# Minibinder mutants against a Knr4/Smi1-like protein

The target is a Knr4/Smi1-like domain-containing protein from Actinomycetes.

Target sequence: MGIHSDVAVLLDLVPADLAGGEQIDWNAAEAALGTKLPSDYKALLDTYGVGDIGELVILPPLPSDVRGWEACHIGSMTADLRWLWDEDAGVPGAMFDADAVLPWGSGMNANEMAWLMNDPDPDKWPVVAWRRHHSWGESPWALFDCGMVKFITRMMLGRFDACPLGDASLWKRTGTFVSWREQRRRLVAGLDPQTGEPDPYANMYPITDD

Starting binder sequence: GAEAKRAAFVRRFSKWFVYKQIKAAPGLIKLVQAGKASDDDVLLLRDLANALRDASPVFYKYYEDVMREYGY

The two are predicted to dock like this:
Amino acid sequence: MGIHSDVAVLLDLVPADLAGGEQIDWNAAEAALGTKLPSDYKALLDTYGVGDIGELVILPPLPSDVRGWEACHIGSMTADLRWLWDEDAGVPGAMFDADAVLPWGSGMNANEMAWLMNDPDPDKWPVVAWRRHHSWGESPWALFDCGMVKFITRMMLGRFDACPLGDASLWKRTGTFVSWREQRRRLVAGLDPQTGEPDPYANMYPITDD
Amino acid sequence: GAEAKRAAFVRRFSKWFVYKQIKAAPGLIKLVQAGKASDDDVLLLRDLANALRDASPVFYKYYEDVMREYGY
Repeated sequence: MGIHSDVAVLLDLVPADLAGGEQIDWNAAEAALGTKLPSDYKALLDTYGVGDIGELVILPPLPSDVRGWEACHIGSMTADLRWLWDEDAGVPGAMFDADAVLPWGSGMNANEMAWLMNDPDPDKWPVVAWRRHHSWGESPWALFDCGMVKFITRMMLGRFDACPLGDASLWKRTGTFVSWREQRRRLVAGLDPQTGEPDPYANMYPITDD
Repeated sequence: GAEAKRAAFVRRFSKWFVYKQIKAAPGLIKLVQAGKASDDDVLLLRDLANALRDASPVFYKYYEDVMREYGY
């Protein structure tokens, strides 16, 4: 059993040296969410653990045990994203209700990424993205006919016609994965969670690990 | 409407660790400082700053100072 081929491509673009090492019980996670999950998503989390790629937050299936991050997971984010799907009437031409939308990622520039659960096989689910900053007169929702990990690597390799999100932070760039465990360790140490450099905001919300 | 969408975004955003929220809001502040913030960007920044006020009074003061400096 080798590594998932799409995750192998991701590893060339995003080193795993700051991975969290989390062991996820996928049977429990799928039972709690009421659905099977795509194999590329499971392979990503099995490889990297729970964390971010630059400013792209990858949602874990269940609450994290990292203090302060407990509420940031697929289960807690679903209702608000489904409301947004209904508010915008989804992707133009899509024949699926909001119940088919399952979030997997968020950007700090108000981009939201999800699967459209349009097939009983989760490995066939395309990506849908909500872009807060979109062209005038266009829907904020777009559909990308690829899996989640391919969506990320294609964005980093410039293999869409244009940047698929409203910001270009990963567009034609490699990324750094930083686990939430490492991010919290950095914050407790007065360091920027993404760079590890001294944090200029340390005085705004001091944090201790008691 | 736009107000309801901002409220939904703030609810999703508030589920992140609050320090991450403080780090995200500077992106909107940079748009204001560059003269590139839309009206909706300004309203979102206000809603985020209000949501963070109790958790970081220092950030809230910084937000107020920037907005006053740039005429908001």

Every structure here is predicted, and every binding outcome is inferred from those models rather than measured.

## Lys15Tyr/Leu44Glu

In the starting binder, the first parent sequence, Lys15 in helix 1 touches target Ala71, Ser76 and Met77, hydrogen-bonds to the Ser76 backbone and forms a salt bridge with Asp80. Binder Leu44, in helix 3, rests against target Arg132. With Lys15Tyr/Leu44Glu, predicted binding goes down sharply, and the pair is dropped.

The mutant cannot be placed reliably on the target. Losing the lysine's charge may contribute, but neither mutation is tested alone.

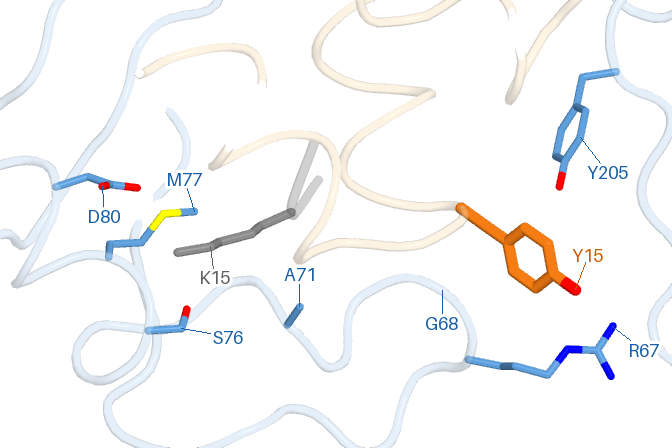
Lys15Tyr overlaid on the parent's pose, with the old side chain gray, the new one orange and target residues, including Ser76, Met77 and Asp80, blue. Here and below, any dashes link polar atoms that lie close in one sampled model; the description keeps to bonds found in a majority of the models.

## Phe9Val

Binder Phe9, in helix 1, lies against target Ala110. For Phe9Val, the computed result is a loss of binding relative to the parent sequence, which is retained. The model settles on no trustworthy arrangement, so contacts cannot explain the loss.

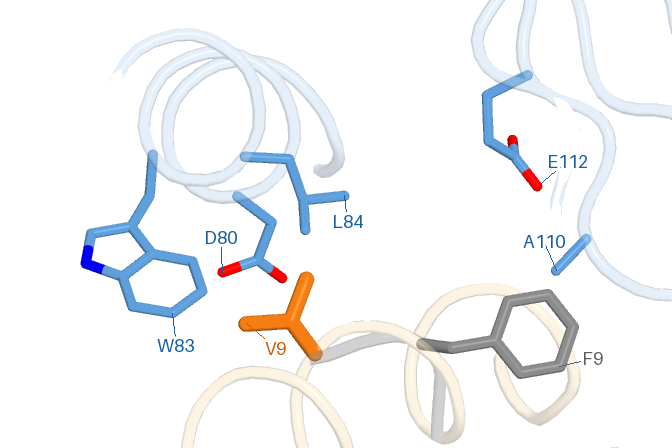
Phe9Val beside target Leu84, Ala110 and Glu112.

## Phe17Pro

Binder Phe17, in the loop between helices 1 and 2, contacts target Gly68, Trp69, Leu187, Tyr205 and Ile207. The Phe17Pro mutant is predicted to bind far more avidly than the parent sequence, and is carried forward.

Proline keeps only the Trp69 contact. Elsewhere, binder Arg11, Arg12 and Tyr19 gain packing against target Asp80, Leu81 and Trp69, respectively, while binder Asp41 loses its hydrogen bond to target His133. Proline restricts the backbone, so it may hold the loop in a shape that seats both flanking helices better.

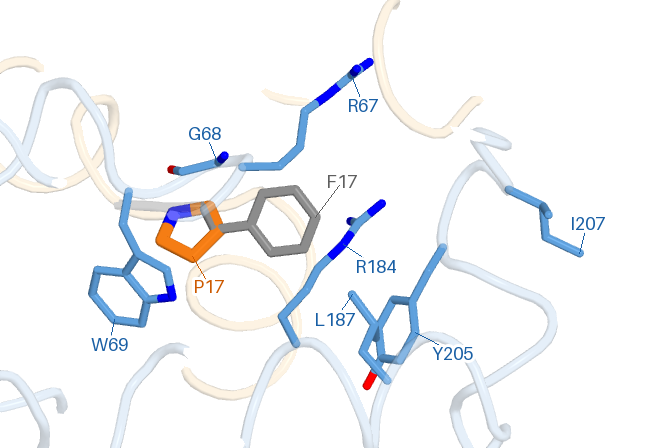
Phe17Pro with target Gly68, Trp69, Leu187 and Tyr205.

## Lys15Glu/Asp40Gly

Binder Lys15 still meets target Ala71, Ser76 and Met77, and binder Asp40 in helix 3 pairs with target Arg132. After Lys15Glu/Asp40Gly, the binder is expected to hold on more loosely than the parent sequence does, and neither mutation is kept.

Glu15 loses Met77 and the hydrogen bond to the Ser76 backbone, while Gly40 makes no lasting contact. The missing salt bridge or the new negative charge near target Asp80 could be responsible.

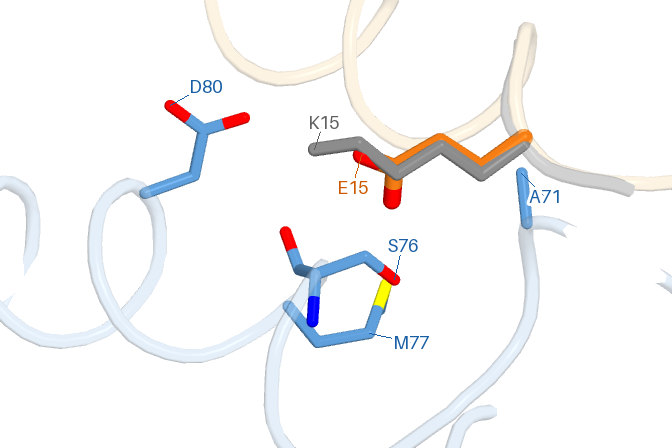
Lys15Glu near target Ala71, Ser76, Met77 and Asp80.

## Phe59Leu

Binder Phe59, in helix 4, presses against target Met204. With Phe59Leu, modelled binding goes down, so phenylalanine stays.

Leucine still reaches Met204, but binder Tyr62 no longer does, and binder Arg12 loses target Leu81. Aromatic rings pair well with methionine, and the larger ring may also organize the neighboring side chains.

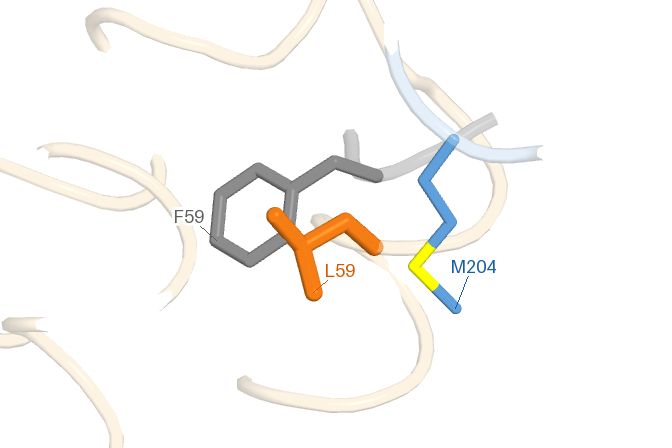
Phe59Leu beside target Met204.

## Phe9Val in the Pro17 background

Binder Phe9, still against target Ala110, is again changed to valine. The predicted result is a gain in binding over the parent sequence, and Val9 is carried forward.

Valine contacts target Trp130, while binder Phe13 takes over Ala110. Binder Lys23 and Asp41 gain hydrogen bonds to target Tyr205 and His133, respectively. Only Pro17 distinguishes this from the earlier Phe9Val mutant, which suggests that the smaller side chain helps once the loop supports a suitable fit.

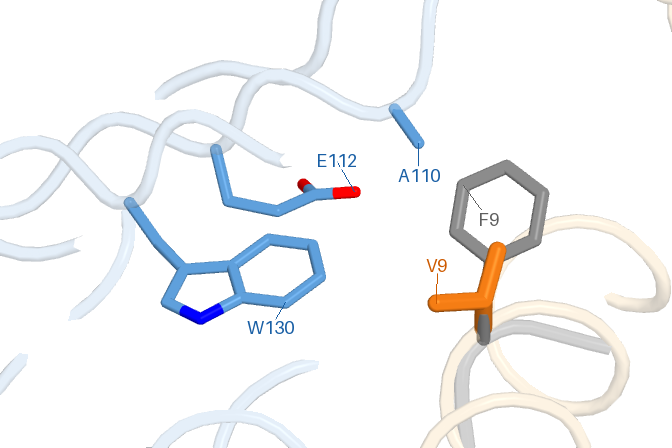
Phe9Val with target Ala110, Glu112 and Trp130.

## Ala4Ser/Phe59Leu

Binder Ala4, in helix 1, sits on target Trp83, and binder Phe59 on target Met204. The Ala4Ser/Phe59Leu mutant is predicted to bind less avidly than the parent sequence and is set aside.

Ser4 keeps its contact, but binder Leu59 and Ile22 both lose their hold on Met204. Leu59 is the likelier cause, since it was also unfavorable alone.

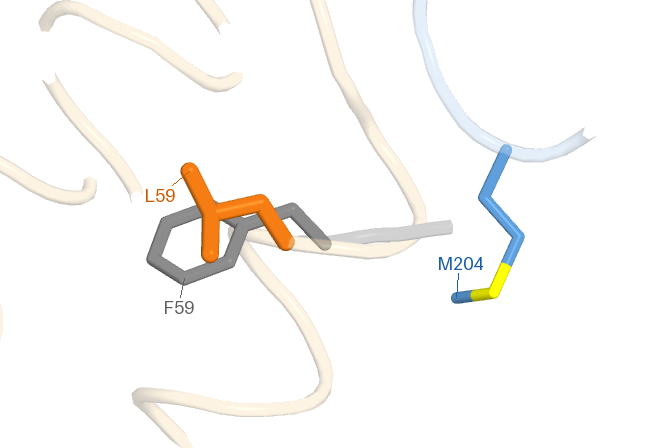
Phe59Leu in the double mutant, with target Met204.

## Lys23Arg

Binder Lys23, in helix 2, forms salt bridges with target Asp192 and Asp199 and a hydrogen bond with Tyr205. After Lys23Arg, the modelled binder holds on about as tightly as the parent sequence, which stays unchanged.

Arginine preserves these interactions and adds packing against Tyr205. Either positive side chain seems to satisfy this acidic patch.

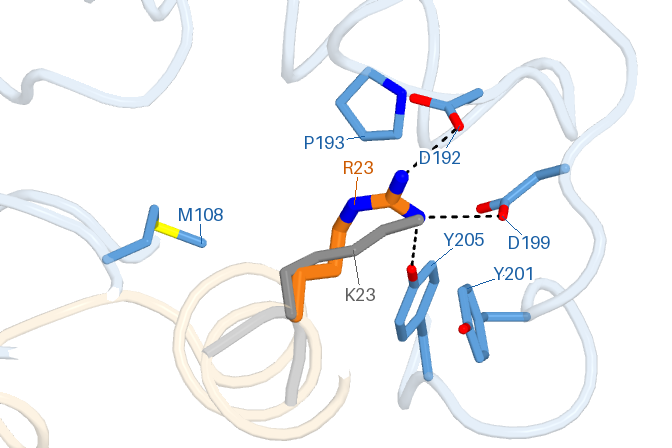
Lys23Arg among target Asp192, Asp199 and Tyr205.

## Lys23Arg/Pro26Ile

The same mutation at the acidic patch is now paired with a change at binder Pro26, a helix 2 residue with no stable target contact. With Lys23Arg/Pro26Ile, predicted binding goes up, and both mutations are carried forward.

Arg23 behaves as before, and Ile26 reaches target Tyr201. Binder Lys20 also gains a hydrogen bond to target Gln183. Because Arg23 alone was neutral, Ile26 probably makes the difference, perhaps by covering the tyrosine ring and relieving the helix of a proline.

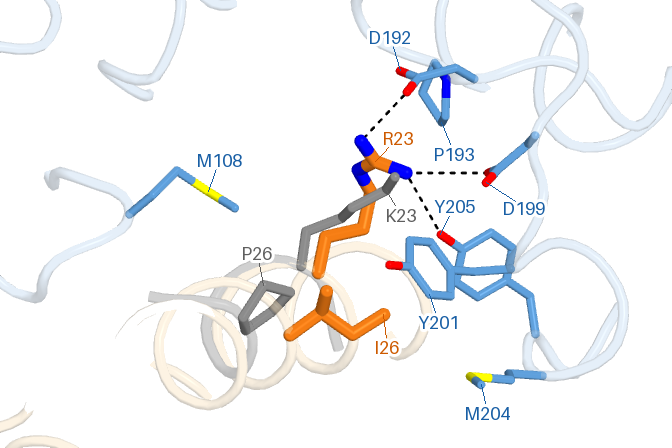
Lys23Arg/Pro26Ile with target Asp192, Asp199, Tyr201 and Tyr205.

## Ile26Val

Binder Ile26, which leans on target Tyr201, is shortened to valine. Computed binding is on a par with the parent sequence, and isoleucine stays. Valine also reaches Tyr201, so the extra carbon appears dispensable.

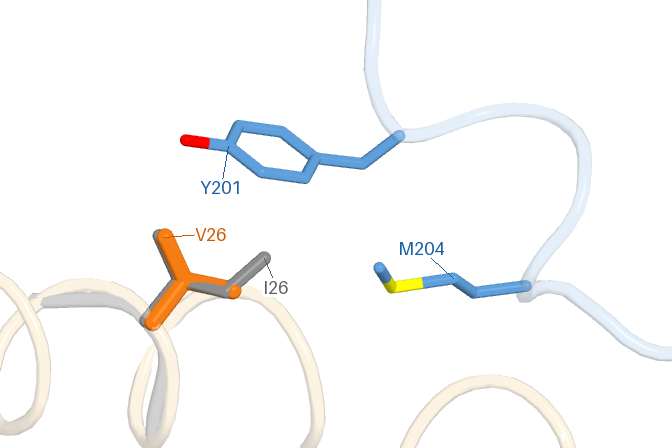
Ile26Val near target Tyr201 and Met204.

## Arg12Leu/Tyr62Phe

Binder Arg12, in helix 1, lies along target Met77, Asp80, Leu81 and Glu112, with a salt bridge to Glu112 and hydrogen bonds to Ser106 and the Met77 backbone. Binder Tyr62, in helix 4, touches target Met204. The Arg12Leu/Tyr62Phe mutant is expected to bind about as well as the parent sequence and is not adopted.

Leu12 retains the packing except at Leu81, and Phe62 keeps Met204. Binder Trp16 now hydrogen-bonds to target Ser106, which may help offset the arginine's lost polar interactions.

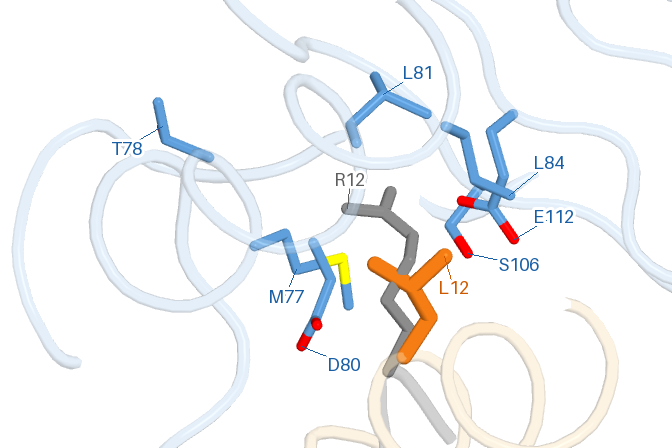
Arg12Leu among target Met77, Asp80, Ser106 and Glu112.

## Arg12Leu/Tyr19Trp

Binder Arg12, the partner of target Glu112, changes again, this time with binder Tyr19 in helix 2. That tyrosine hydrogen-bonds to target Trp69 and Gln183 and nestles against Trp69, Leu187, Pro193 and Tyr205. After Arg12Leu/Tyr19Trp, the predicted hold is about as tight as that of the parent sequence, which remains in place.

Leu12 packs as before. Trp19 keeps Leu187, Pro193 and Tyr205 but lacks the tyrosine's hydrogen bonds, suggesting that they are not essential.

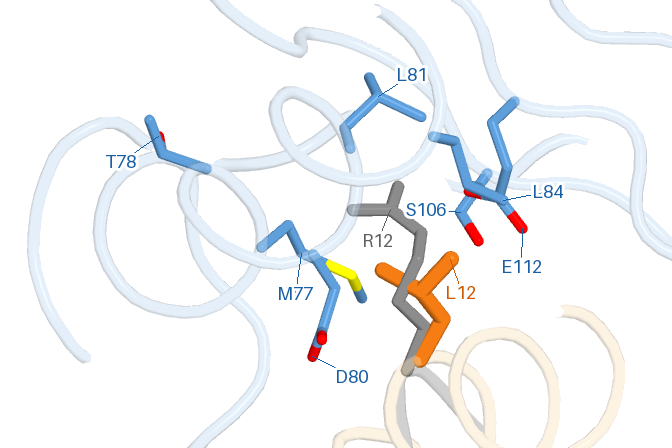
Arg12Leu with target Met77, Asp80, Leu81 and Glu112.

## Ala4Glu

Binder Ala4 rests on target Trp83. With Ala4Glu, predicted binding stays put, and alanine is retained. Glutamate makes the same contact, plausibly through its carbon chain while the charge faces solvent.

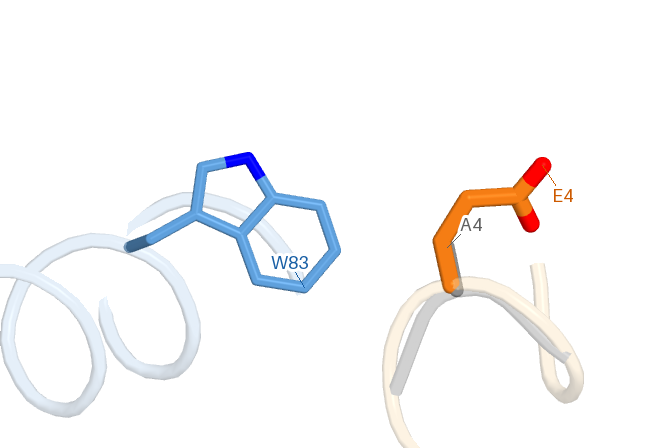
Ala4Glu beside target Trp83.

## Tyr19Asn/Ile26Met

Binder Tyr19 sits among target Trp69, Gln183, Leu187, Pro193 and Tyr205, while binder Ile26 covers target Tyr201. For Tyr19Asn/Ile26Met, the computed result is parity in binding with the parent sequence, which is kept.

Asn19 touches only Leu187 and Tyr205, and Met26 maintains the Tyr201 contact. Position 19 seems tolerant, although the two mutations could be offsetting each other.

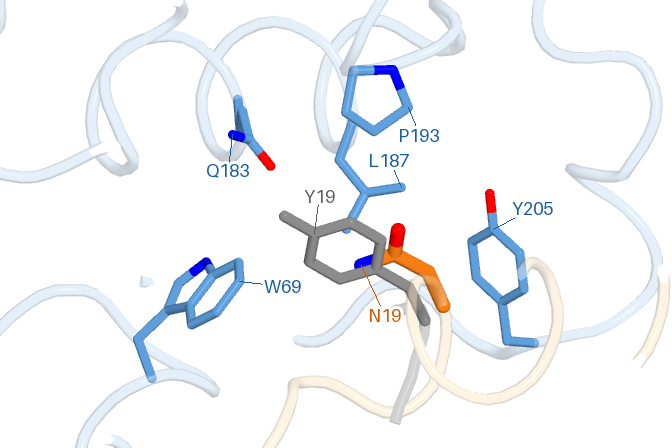
Tyr19Asn with target Trp69, Gln183, Leu187 and Tyr205.

## Ile26Phe

Phenylalanine replaces binder Ile26 next to target Tyr201. The mutant is predicted to bind about as avidly as the parent sequence and is not taken further.

The ring reaches target Met204 as well as Tyr201, but binder Lys20 loses its hydrogen bond to target Gln183. Once Tyr201 is covered, more bulk apparently adds little.

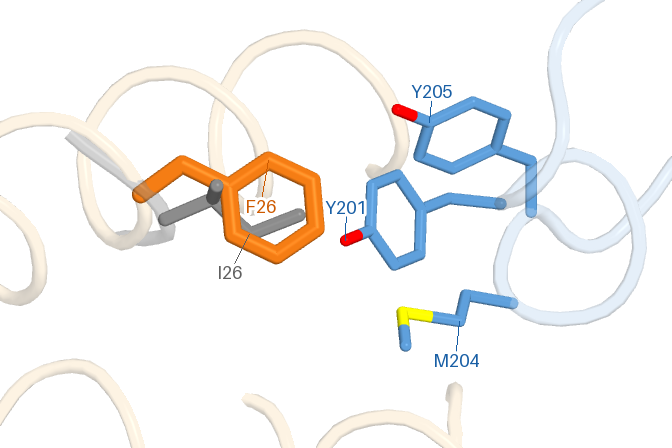
Ile26Phe near target Tyr201, Met204 and Tyr205.

## Gly1Arg/Val9Tyr

The backbone of binder Gly1 hydrogen-bonds to target Glu87, and binder Val9 contacts target Trp130. After Gly1Arg/Val9Tyr, the binder is expected to hold on more loosely than the parent sequence does, and both mutations are dropped.

Arg1 only grazes Glu87. Tyr9 contacts target Ala110, Glu112 and Trp130 and hydrogen-bonds to the Ala110 backbone, while binder Arg12 loses its bond to target Ser106. A large ring may unsettle helix 1 in the Pro17 background, but its effect cannot be separated from that of Arg1.

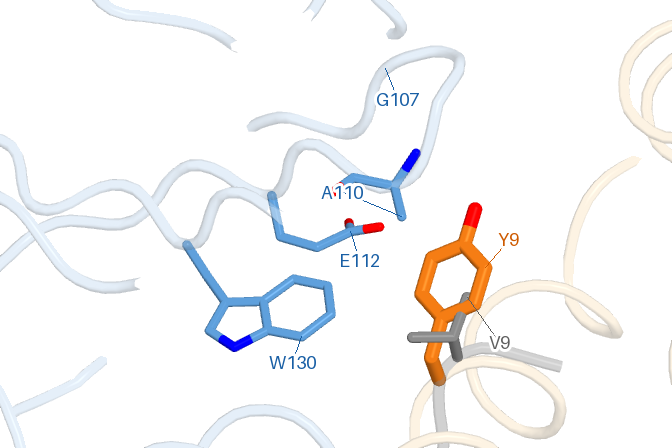
Val9Tyr among target Ala110, Glu112 and Trp130.

## Phe9Val/Phe17Pro/Lys23Arg/Pro26Ile

The best design overall carries these four mutations. Its interface is modelled with confidence, and its predicted binding is far better than that of the starting binder.

Final sequence: GAEAKRAAVVRRFSKWPVYKQIRAAIGLIKLVQAGKASDDDVLLLRDLANALRDASPVFYKYYEDVMREYGY

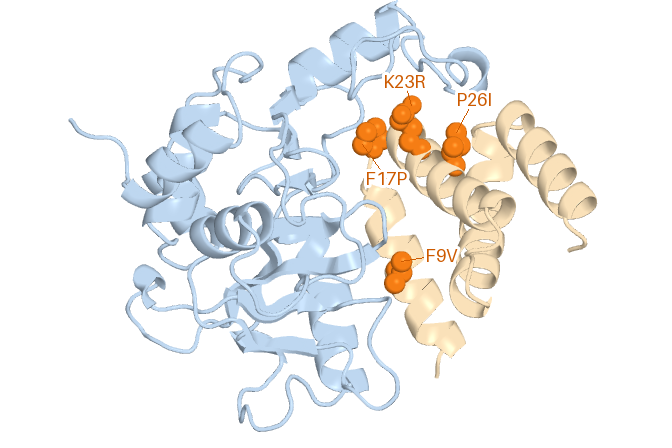
The final complex, with the target pale blue, the binder pale orange and the side chains that differ from the start as orange spheres.

## What this target wants from a binder

The predictions favor proline at binder position 17 and, with it in place, a compact valine at 9 against target Trp130. In helix 2, they favor a hydrophobic residue at 26 over target Tyr201, where isoleucine, valine and phenylalanine do similarly. Lysine or arginine at 23 suits target Asp192 and Asp199, and phenylalanine at 59 suits target Met204.

Binder Trp16 lies against target Val57 and Met108, and binder Lys5, Arg11, Lys20 and Asp41 supply salt bridges, though no mutant tests these residues. Binder positions 4, 12, 19 and 62 appear more forgiving.

The predictions argue against leucine at 59 and against the pairs Lys15Tyr/Leu44Glu, Lys15Glu/Asp40Gly and Gly1Arg/Val9Tyr. Because those pairs are never split, the cautious choice is to keep binder Gly1, Val9 and Lys15, along with Asp40 and Leu44 facing target Arg132.